# Design review: a minibinder against a Synechococcus lysozyme inhibitor

A phenylalanine on a β-strand, set among leucines and a proline, distinguishes this site on the membrane-bound lysozyme inhibitor of c-type lysozyme from an unclassified Synechococcus. Charged and polar residues border this nonpolar patch. All structures and outcomes described here are computed expectations, not measurements, and real binding may differ.

Target sequence: MLRCLAAAALLGGLSSSLLCLKAEELSLQKESSSSYRCSGGEQLEATYYGLRDGSLAFVRLRLPDGRQLTLPQISSASGARFSADSKFTWWIKGNSGFLQQRDSHGKWNVTLKDCDSVT

Starting 80-residue minibinder: GDEKVDKVLDKFGEKFDEAYDRDPGEGKVMFRFLSKAYKKGMSAKEMKAAAEKFSEELDVFTALELDMMLDMFLDFIKSQ

Backbone model:
Amino acid sequence: MLRCLAAAALLGGLSSSLLCLKAEELSLQKESSSSYRCSGGEQLEATYYGLRDGSLAFVRLRLPDGRQLTLPQISSASGARFSADSKFTWWIKGNSGFLQQRDSHGKWNVTLKDCDSVT
Amino acid sequence: GDEKVDKVLDKFGEKFDEAYDRDPGEGKVMFRFLSKAYKKGMSAKEMKAAAEKFSEELDVFTALELDMMLDMFLDFIKSQ
């Protein structure tokens, strides 16, 4: 139900309706949630979010050690890549993914390999 | 372009997350959200309300933290 539009109509303001539409375009959507099992037996949880207008997307990961990461989506030629702080990259394609982490020497290492979504 | 602004905002988020011992990336997505709200032409009051709703859905920031981040964002915008 579009309560913002109904309220705007009752109050007689088209300007209020435009503000409600802006707020709705920036509404956060929980787009999907997946569990993954990686080749080392690790499990992680991923919840994918986006704004309704598509202008921002990100993933929240719960790592096997219990840490939580929030990684914005970045440009990718293949699949989807989510990365933050030049420290973590979660890359998915189809039902598979892997996690890379940057070590103290600046080297990127795959730390969760061959992660497949489970049903 | 927007990429340069996004890089500065990402650093604001990183510093905020470190200063308040938060899970990595939470501040970053908040500052990127504020940028999207600003580009929609929202006033500071409208941006605060939108940020509160965004933060409530993720269950991540207090009202005080949101005020600080909004102030940081708006100060940056004024410096441009």

In the starting model, the binder's second and third helices covered the patch, with Val29, Phe54 and Leu58 all meeting that phenylalanine, the target's Phe58. Each trial mutated the working design, meaning the best design up to that point.

## Trial 1: Glu14Lys + Phe33Ile + Glu57Ile

Binder Glu14, in helix 1, lay against the like-charged target Asp85. Phe33 in helix 2 rested on target Leu26 and Leu51, and Glu57 in helix 3 on target Leu28. Introduced together, the mutations severely compromised predicted affinity.

Lys14 and Ile57 kept the same partners, but Ile33 left both leucines for target Leu56, and binder Leu58 lost its backbone hydrogen bond to target Arg60. Losing the aromatic ring's reach was a plausible cause, although no variant isolated it.

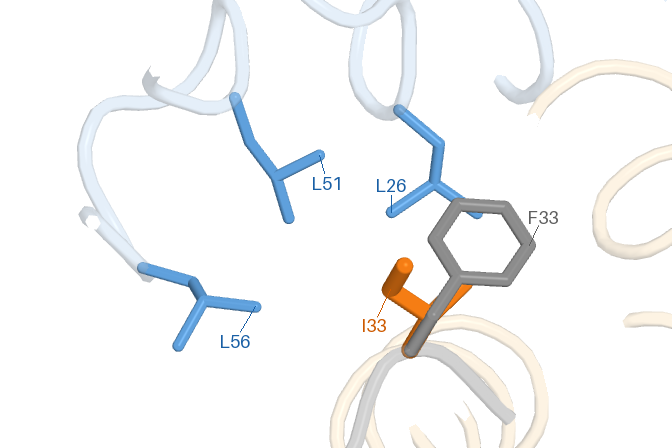
Phe33Ile near target Leu26, Leu51 and Leu56, with the old side chain gray, the new one orange and target residues blue. Each close-up shows one of several predicted models, with close polar atoms joined by dashes; the text follows the consensus of the predictions, so the two can differ.

## Trial 2: Asp23Tyr + Gly25His + Val60Asp

All three positions lay in binder loops. Asp23 hydrogen-bonded to target Gln68, Gly25 grazed target Thr70 and Asp85, and Val60 just reached target Arg60. With these mutations in place, modelled affinity fell.

Tyr23 lay against target Arg67 and Gln68 without the hydrogen bond, His25 made little contact, and Asp60 formed a salt bridge with target Arg60. The new charge pair apparently did not repay the costs, which may have included replacing a flexible loop glycine.

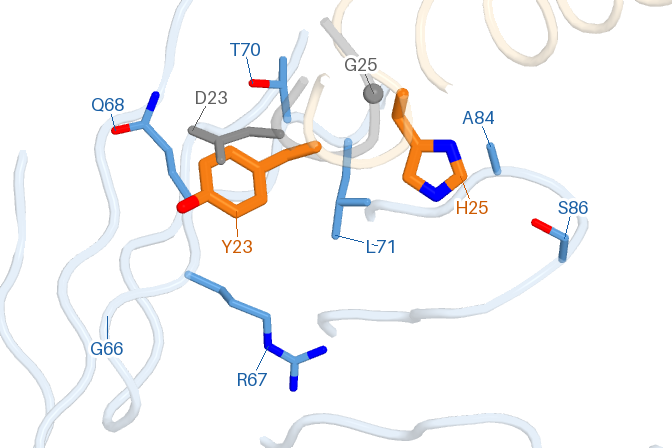
Asp23Tyr and Gly25His, with target residues including Arg67, Gln68 and Thr70.

## Trial 3: Lys36His

Binder Lys36, in helix 2, leaned on Ser55 in a target loop. Replacing it with histidine reduced predicted binding.

His36 still touched Ser55, so the contacts did not explain the loss. A shorter, mostly neutral side chain may be less suited to a loop that also carries the target's acidic Asp53.

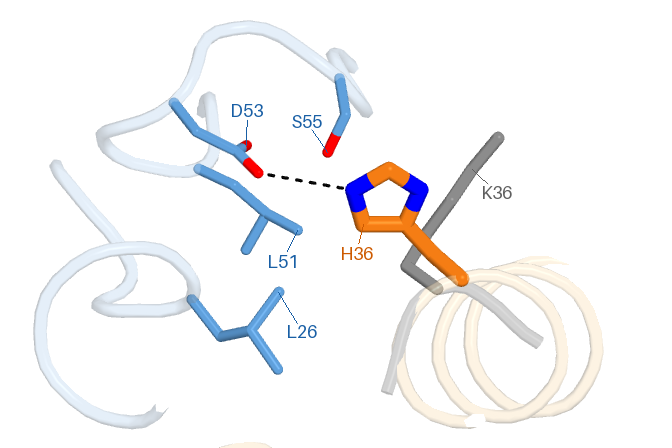
Lys36His beside target Leu26, Leu51, Asp53 and Ser55.

## Trial 4: Lys40Gln

Binder Lys40, late in helix 2, formed salt bridges with target Glu25 and Asp53, lay against target Leu26, and hydrogen-bonded through its backbone to target Lys22. Against the working design, Lys40Gln lost heavily on predicted binding.

Gln40 made only a hydrogen bond to Glu25. A neutral amide cannot pair with carboxylates as lysine does, so the loss probably reflected the removal of a charged link to both a target helix and a target loop.

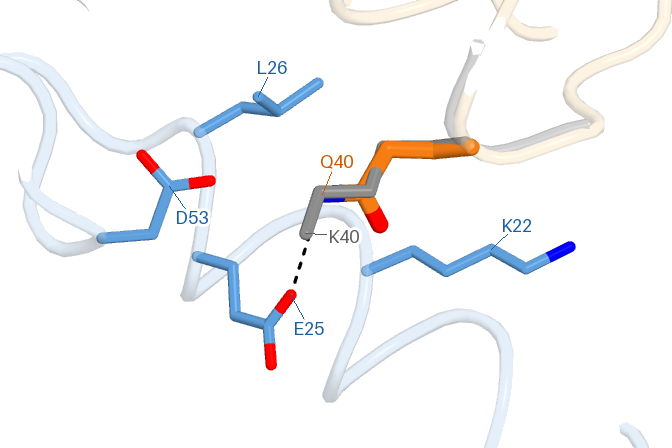
Lys40Gln among target Lys22, Glu25, Leu26 and Asp53.

## Trial 5: Lys36Arg

Binder Lys36, still resting on target Ser55, was changed to arginine. The mutation gave an improved computed affinity and was carried forward.

Arg36 kept that contact, hydrogen-bonded to the Ser55 backbone and reached target Leu51. Elsewhere, binder Glu3 gained a hydrogen bond to target Ser75. Arginine retains the positive charge while adding length and hydrogen-bond donors, which may have helped it engage the loop's backbone.

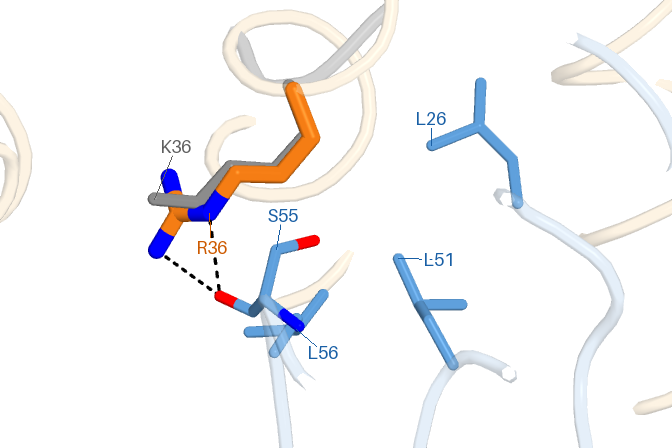
Lys36Arg beside target Leu26, Leu51, Ser55 and Leu56.

## Trial 6: Glu14Gly

In helix 1, binder Glu14 sat against target Asp85, bringing two negative charges close. When glycine took its place, predicted affinity held, and the mutation was not kept.

Gly14 had no persistent contact with the target. Either the glutamate contributed little, or relief from repulsion was offset by lost packing and glycine's poor fit in helices.

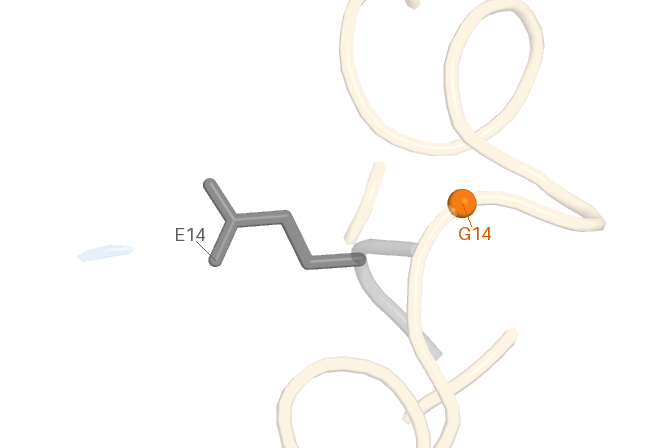
Glu14Gly, with the old binder laid onto the new pose and no target residue close enough to draw.

## Trial 7: Arg36Leu

Binder Arg36 touched target Leu51 and Ser55 and bonded to the latter's backbone. Relative to the working design, the leucine variant reduced expected binding.

Leu36 retained only the packing against Ser55. Binder Glu3 also lost its bond to target Ser75, and binder Met42 its contact with target Leu26. Taken with the histidine result, this suggested a preference for a long, positively charged side chain here.

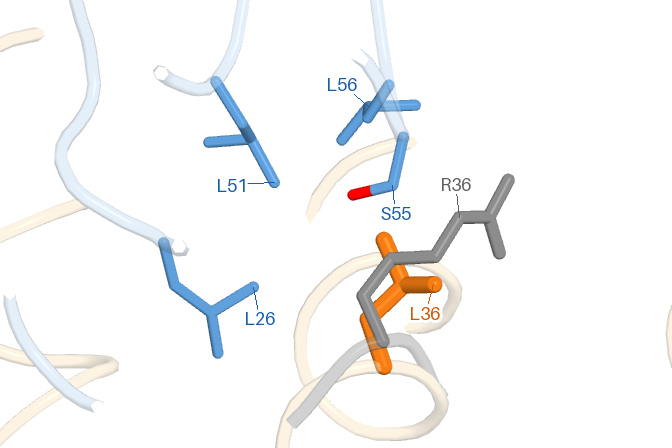
Arg36Leu beside target Leu26, Leu51, Ser55 and Leu56.

## Trial 8: Gly25Tyr

Binder Gly25, in the loop before helix 2, only brushed target Thr70. Gly25Tyr was predicted to lose to the working design on binding.

Tyr25 made broad contact with target Leu69, Thr70, Leu71, Ala84, Lys87 and Phe88. However, the backbone-to-backbone hydrogen bond between binder Pro24 and target Thr70 disappeared, as did the packing of binder Asp23 on target Gln68. The ring probably pushed the loop off the target strand, costing more than the added contact returned.

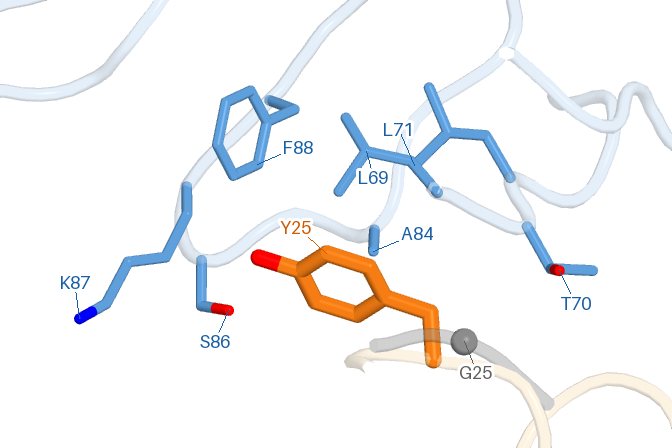
Gly25Tyr among target residues including Leu69, Thr70, Leu71, Ala84, Lys87 and Phe88.

## Trial 9: Phe33Tyr + Phe54Glu + Leu58Phe

Binder Phe33 lay on target Leu26 and Leu51. In helix 3, Phe54 covered target Leu28, Leu51 and Phe58, while Leu58 met target Leu28, Tyr49 and Phe58. Introducing the three mutations compromised modelled affinity.

Tyr33 kept both partners. Glu54 touched target Ser27 and Leu28, bonding to the latter's backbone, and the binder's new Phe58 met target Leu28, Tyr49 and Arg60 but lacked the earlier backbone bond to Arg60. Neither helix 3 position still touched the target's Phe58. Uncovering that ring and bringing a charge to a nonpolar patch were likely costs, though their shares could not be separated.

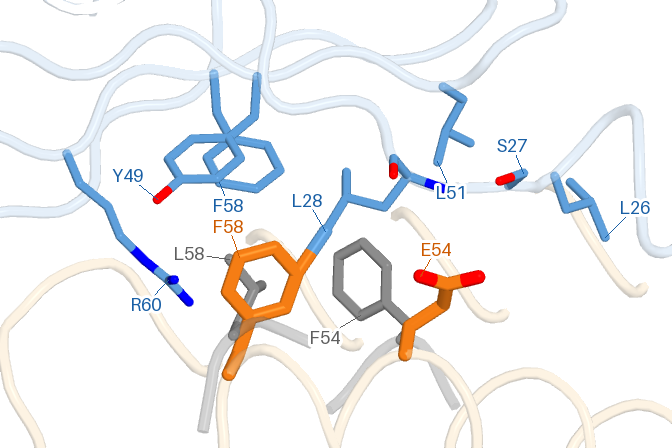
Leu58Phe and Phe54Glu, with target residues including Leu28, Tyr49, Leu51, Phe58 and Arg60.

## Trial 10: Asp23Lys + Lys28Ala + Val60Ile

In the binder's loops, Asp23 touched target Gln68 and Val60 grazed target Arg60. Lys28 in helix 2 lay against target Ala84 and Asp85. With all three mutated, predicted affinity rose, and this variant became the working design.

Lys23 and Ile60 made much the same contacts as their predecessors, while Ala28 settled on target Pro72. Binder Glu18 gained a salt bridge with target Lys87, and binder Arg36 left target Leu51. A small, helix-favoring alanine may have seated well against the proline, but the gain could be assigned only to the set.

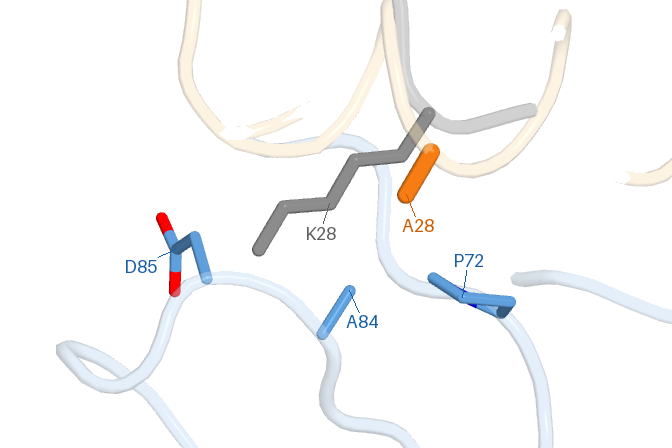
Lys28Ala near target Pro72, Ala84 and Asp85.

## Trial 11: Asp10Asn + Glu26Ser + Ala28Phe

Binder Asp10 in helix 1 touched target Ala84. In helix 2, Glu26 skimmed target Arg60, Gln68 and Thr70, and Ala28 rested on target Pro72. The combined mutations reduced computed binding.

Phe28 reached both Pro72 and Ala84, while Asn10 and Ser26 made only faint contacts. Binder Glu18 lost its salt bridge, and binder Arg32 its hydrogen bond to the backbone of target Gln73. The larger ring may have shifted the helices, although removing two negative charges could also have mattered.

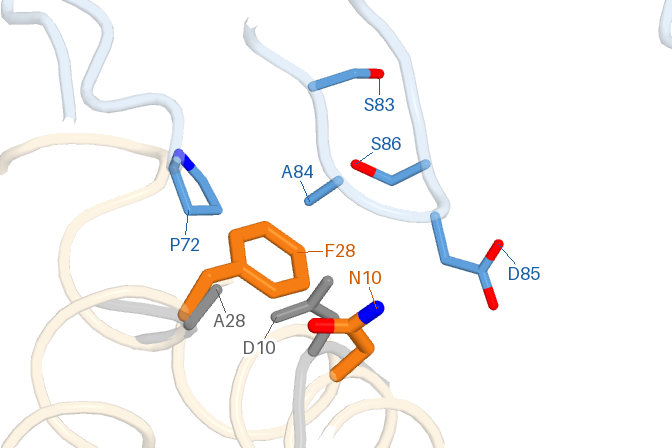
Ala28Phe and Asp10Asn near target Pro72, Ser83, Ala84, Asp85 and Ser86.

## Trial 12: Arg32Lys

Binder Arg32, in helix 2, stretched across target Leu56 and Pro72 and bonded to the backbone of target Gln73. Arg32Lys roughly tied with the working design on predicted binding and was not adopted.

Lys32 kept the packing without the hydrogen bond, and the backbone of binder Gly25 gained a bond to target Asp85. The Gln73 bond therefore seemed dispensable, at least when a long, positive side chain remained.

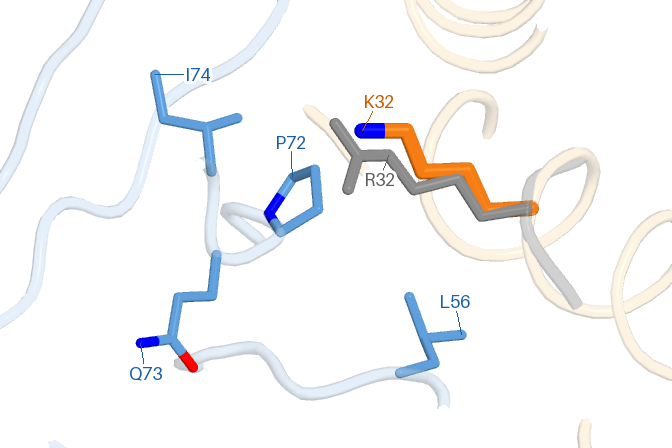
Arg32Lys beside target Leu56, Pro72, Gln73 and Ile74.

## Trial 13: Lys23Glu

This mutation reversed the charge of binder Lys23, a loop residue lying against target Gln68. Predicted affinity was conserved, and the working design kept its lysine.

Glu23 touched the same neutral glutamine. Charge appeared to matter little here, which made Asp23Lys a less likely source of the gain in trial 10.

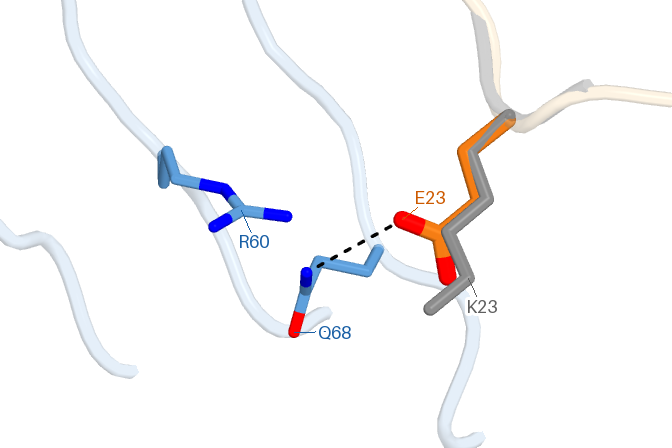
Lys23Glu near target Arg60 and Gln68.

## Trial 14: Lys23Ser + Arg36Lys + Ile60Val

Binder Lys23 touched target Gln68, Arg36 bonded to the backbone of target Ser55, and Ile60 brushed target Arg60. When the three mutations went in, modelled affinity held, and none was carried forward.

Ser23 scarcely reached Gln68, and Val60 stayed marginal. Lys36 lay on target Leu51 and Ser55 without the hydrogen bond. Binder Glu18 lost its salt bridge, while binder Gly25 gained a backbone bond to target Asp85. Arginine's advantage in trial 5 may thus have depended on its surroundings, or been masked by the accompanying changes.

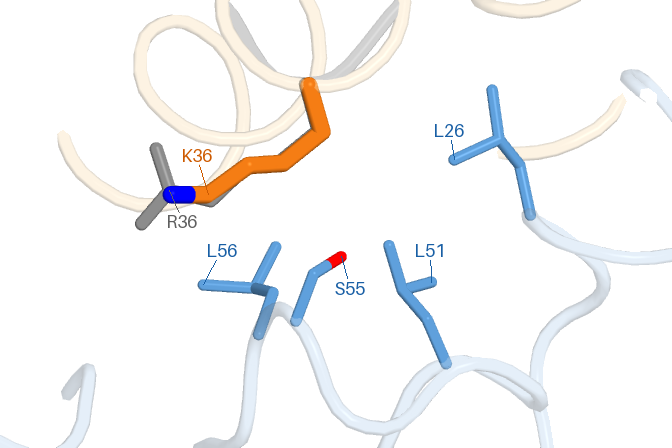
Arg36Lys beside target Leu26, Leu51, Ser55 and Leu56.

## Trial 15: Gly1Ser + Tyr20His + Asp67Ala

Binder Gly1 at the amino terminus, Tyr20 in helix 1 and Asp67 in helix 4 had no lasting contact with the target. Mutating them did essentially nothing to predicted binding, and the working design stood.

The replacements also made no stable contact, consistent with these positions lying outside the interface.

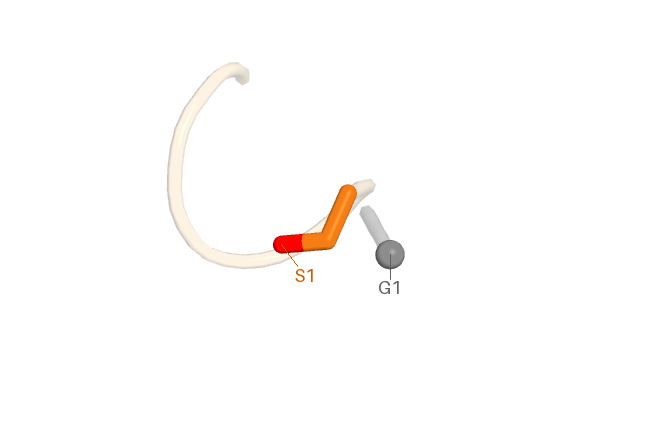
Gly1Ser, with no target residue near enough to be shown.

## Trial 16: Glu3Arg + Glu26Leu + Arg32Tyr

Binder Glu3 in helix 1 hydrogen-bonded to target Ser75, and Glu26 lightly touched target Arg60, Gln68 and Thr70. Binder Arg32 lay on target Leu56 and Pro72 and bonded to Gln73. Against the working design, the variant was expected to lose on binding.

Arg3 only grazed Ser75, Leu26 of the binder settled against Thr70, and Tyr32 kept the packing but not the bond. Since lysine had shed that same bond without penalty, likelier causes were the missing Ser75 bond, the altered charges or tyrosine's rigid bulk.

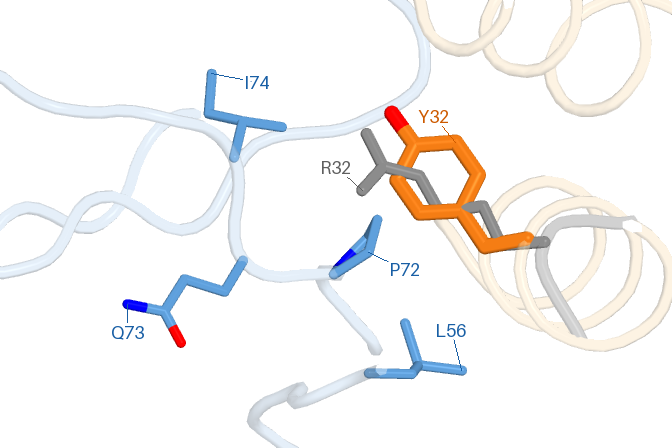
Arg32Tyr beside target Leu56, Pro72, Gln73 and Ile74.

## Trial 17: Asp10Val + Ala37Trp + Leu58Ile

Binder Asp10 touched target Ala84, and Ala37 in helix 2 just reached target Leu26. Binder Leu58 contacted target Leu28, Tyr49, Phe58 and Arg60. Together, the mutations gave a greatly compromised predicted affinity.

Val10 lost steady contact, and Ile58 no longer reached Leu28. Trp37 lay on target Leu26 and bonded to its backbone, while binder Phe33 moved from that leucine to target Leu28. Binder Glu18 lost its salt bridge and Arg36 its hydrogen bond. Tryptophan may have crowded its neighbors out of place, but it was never tested alone.

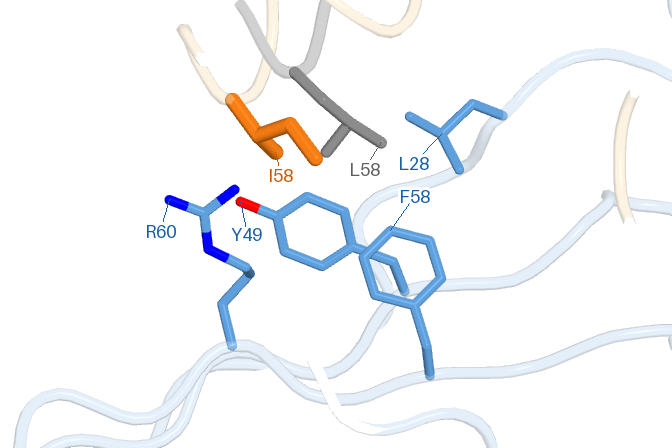
Leu58Ile against target Leu28, Tyr49, Phe58 and Arg60.

## The resulting design

The best design overall came from trial 10 and carried Asp23Lys + Lys28Ala + Lys36Arg + Val60Ile. Its predicted binding was far better than the starting design's, and its interface was modelled with confidence.

Final sequence: GDEKVDKVLDKFGEKFDEAYDRKPGEGAVMFRFLSRAYKKGMSAKEMKAAAEKFSEELDIFTALELDMMLDMFLDFIKSQ

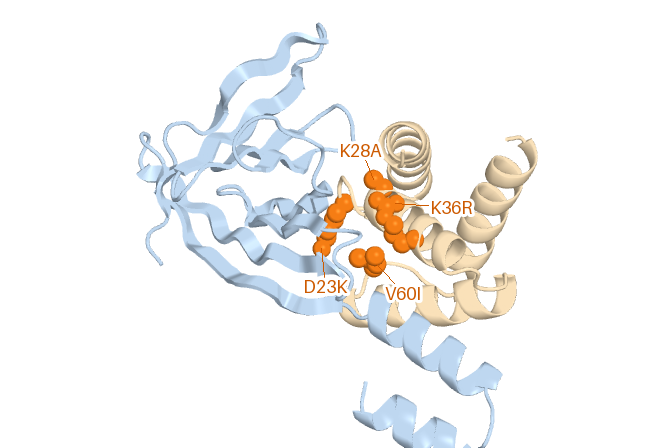
The whole final complex, with the target pale blue, the binder pale orange and side chains that differ from the start as orange spheres.

## What this target wants from a binder

The predictions favored a nonpolar center, with binder Val29, Phe33, Phe54 and Leu58 covering target Phe58, Pro72 and the nearby leucines. Every variant that altered Phe33, Phe54 or Leu58 of the binder fared worse, though always alongside other mutations, and Val29 went untested.

At the rim, they favored positive charge at binder position 40, where lysine paired with target Glu25 and Asp53. Position 36 did best with a long basic side chain facing target Ser55, arginine beating lysine in the only isolated comparison. Position 32 accepted either. Small residues appeared to suit position 25, where glycine left Pro24 bonded to the backbone of target Thr70, and less certainly position 28, against target Pro72. Binder positions 14 and 23 tolerated change.

The predictions argued against neutralizing Lys40, placing histidine or leucine at position 36, and putting a bulky ring at position 25. More tentatively, they disfavored charge in the nonpolar center and large rings at positions 28 and 37, where new contacts came with the loss of existing ones.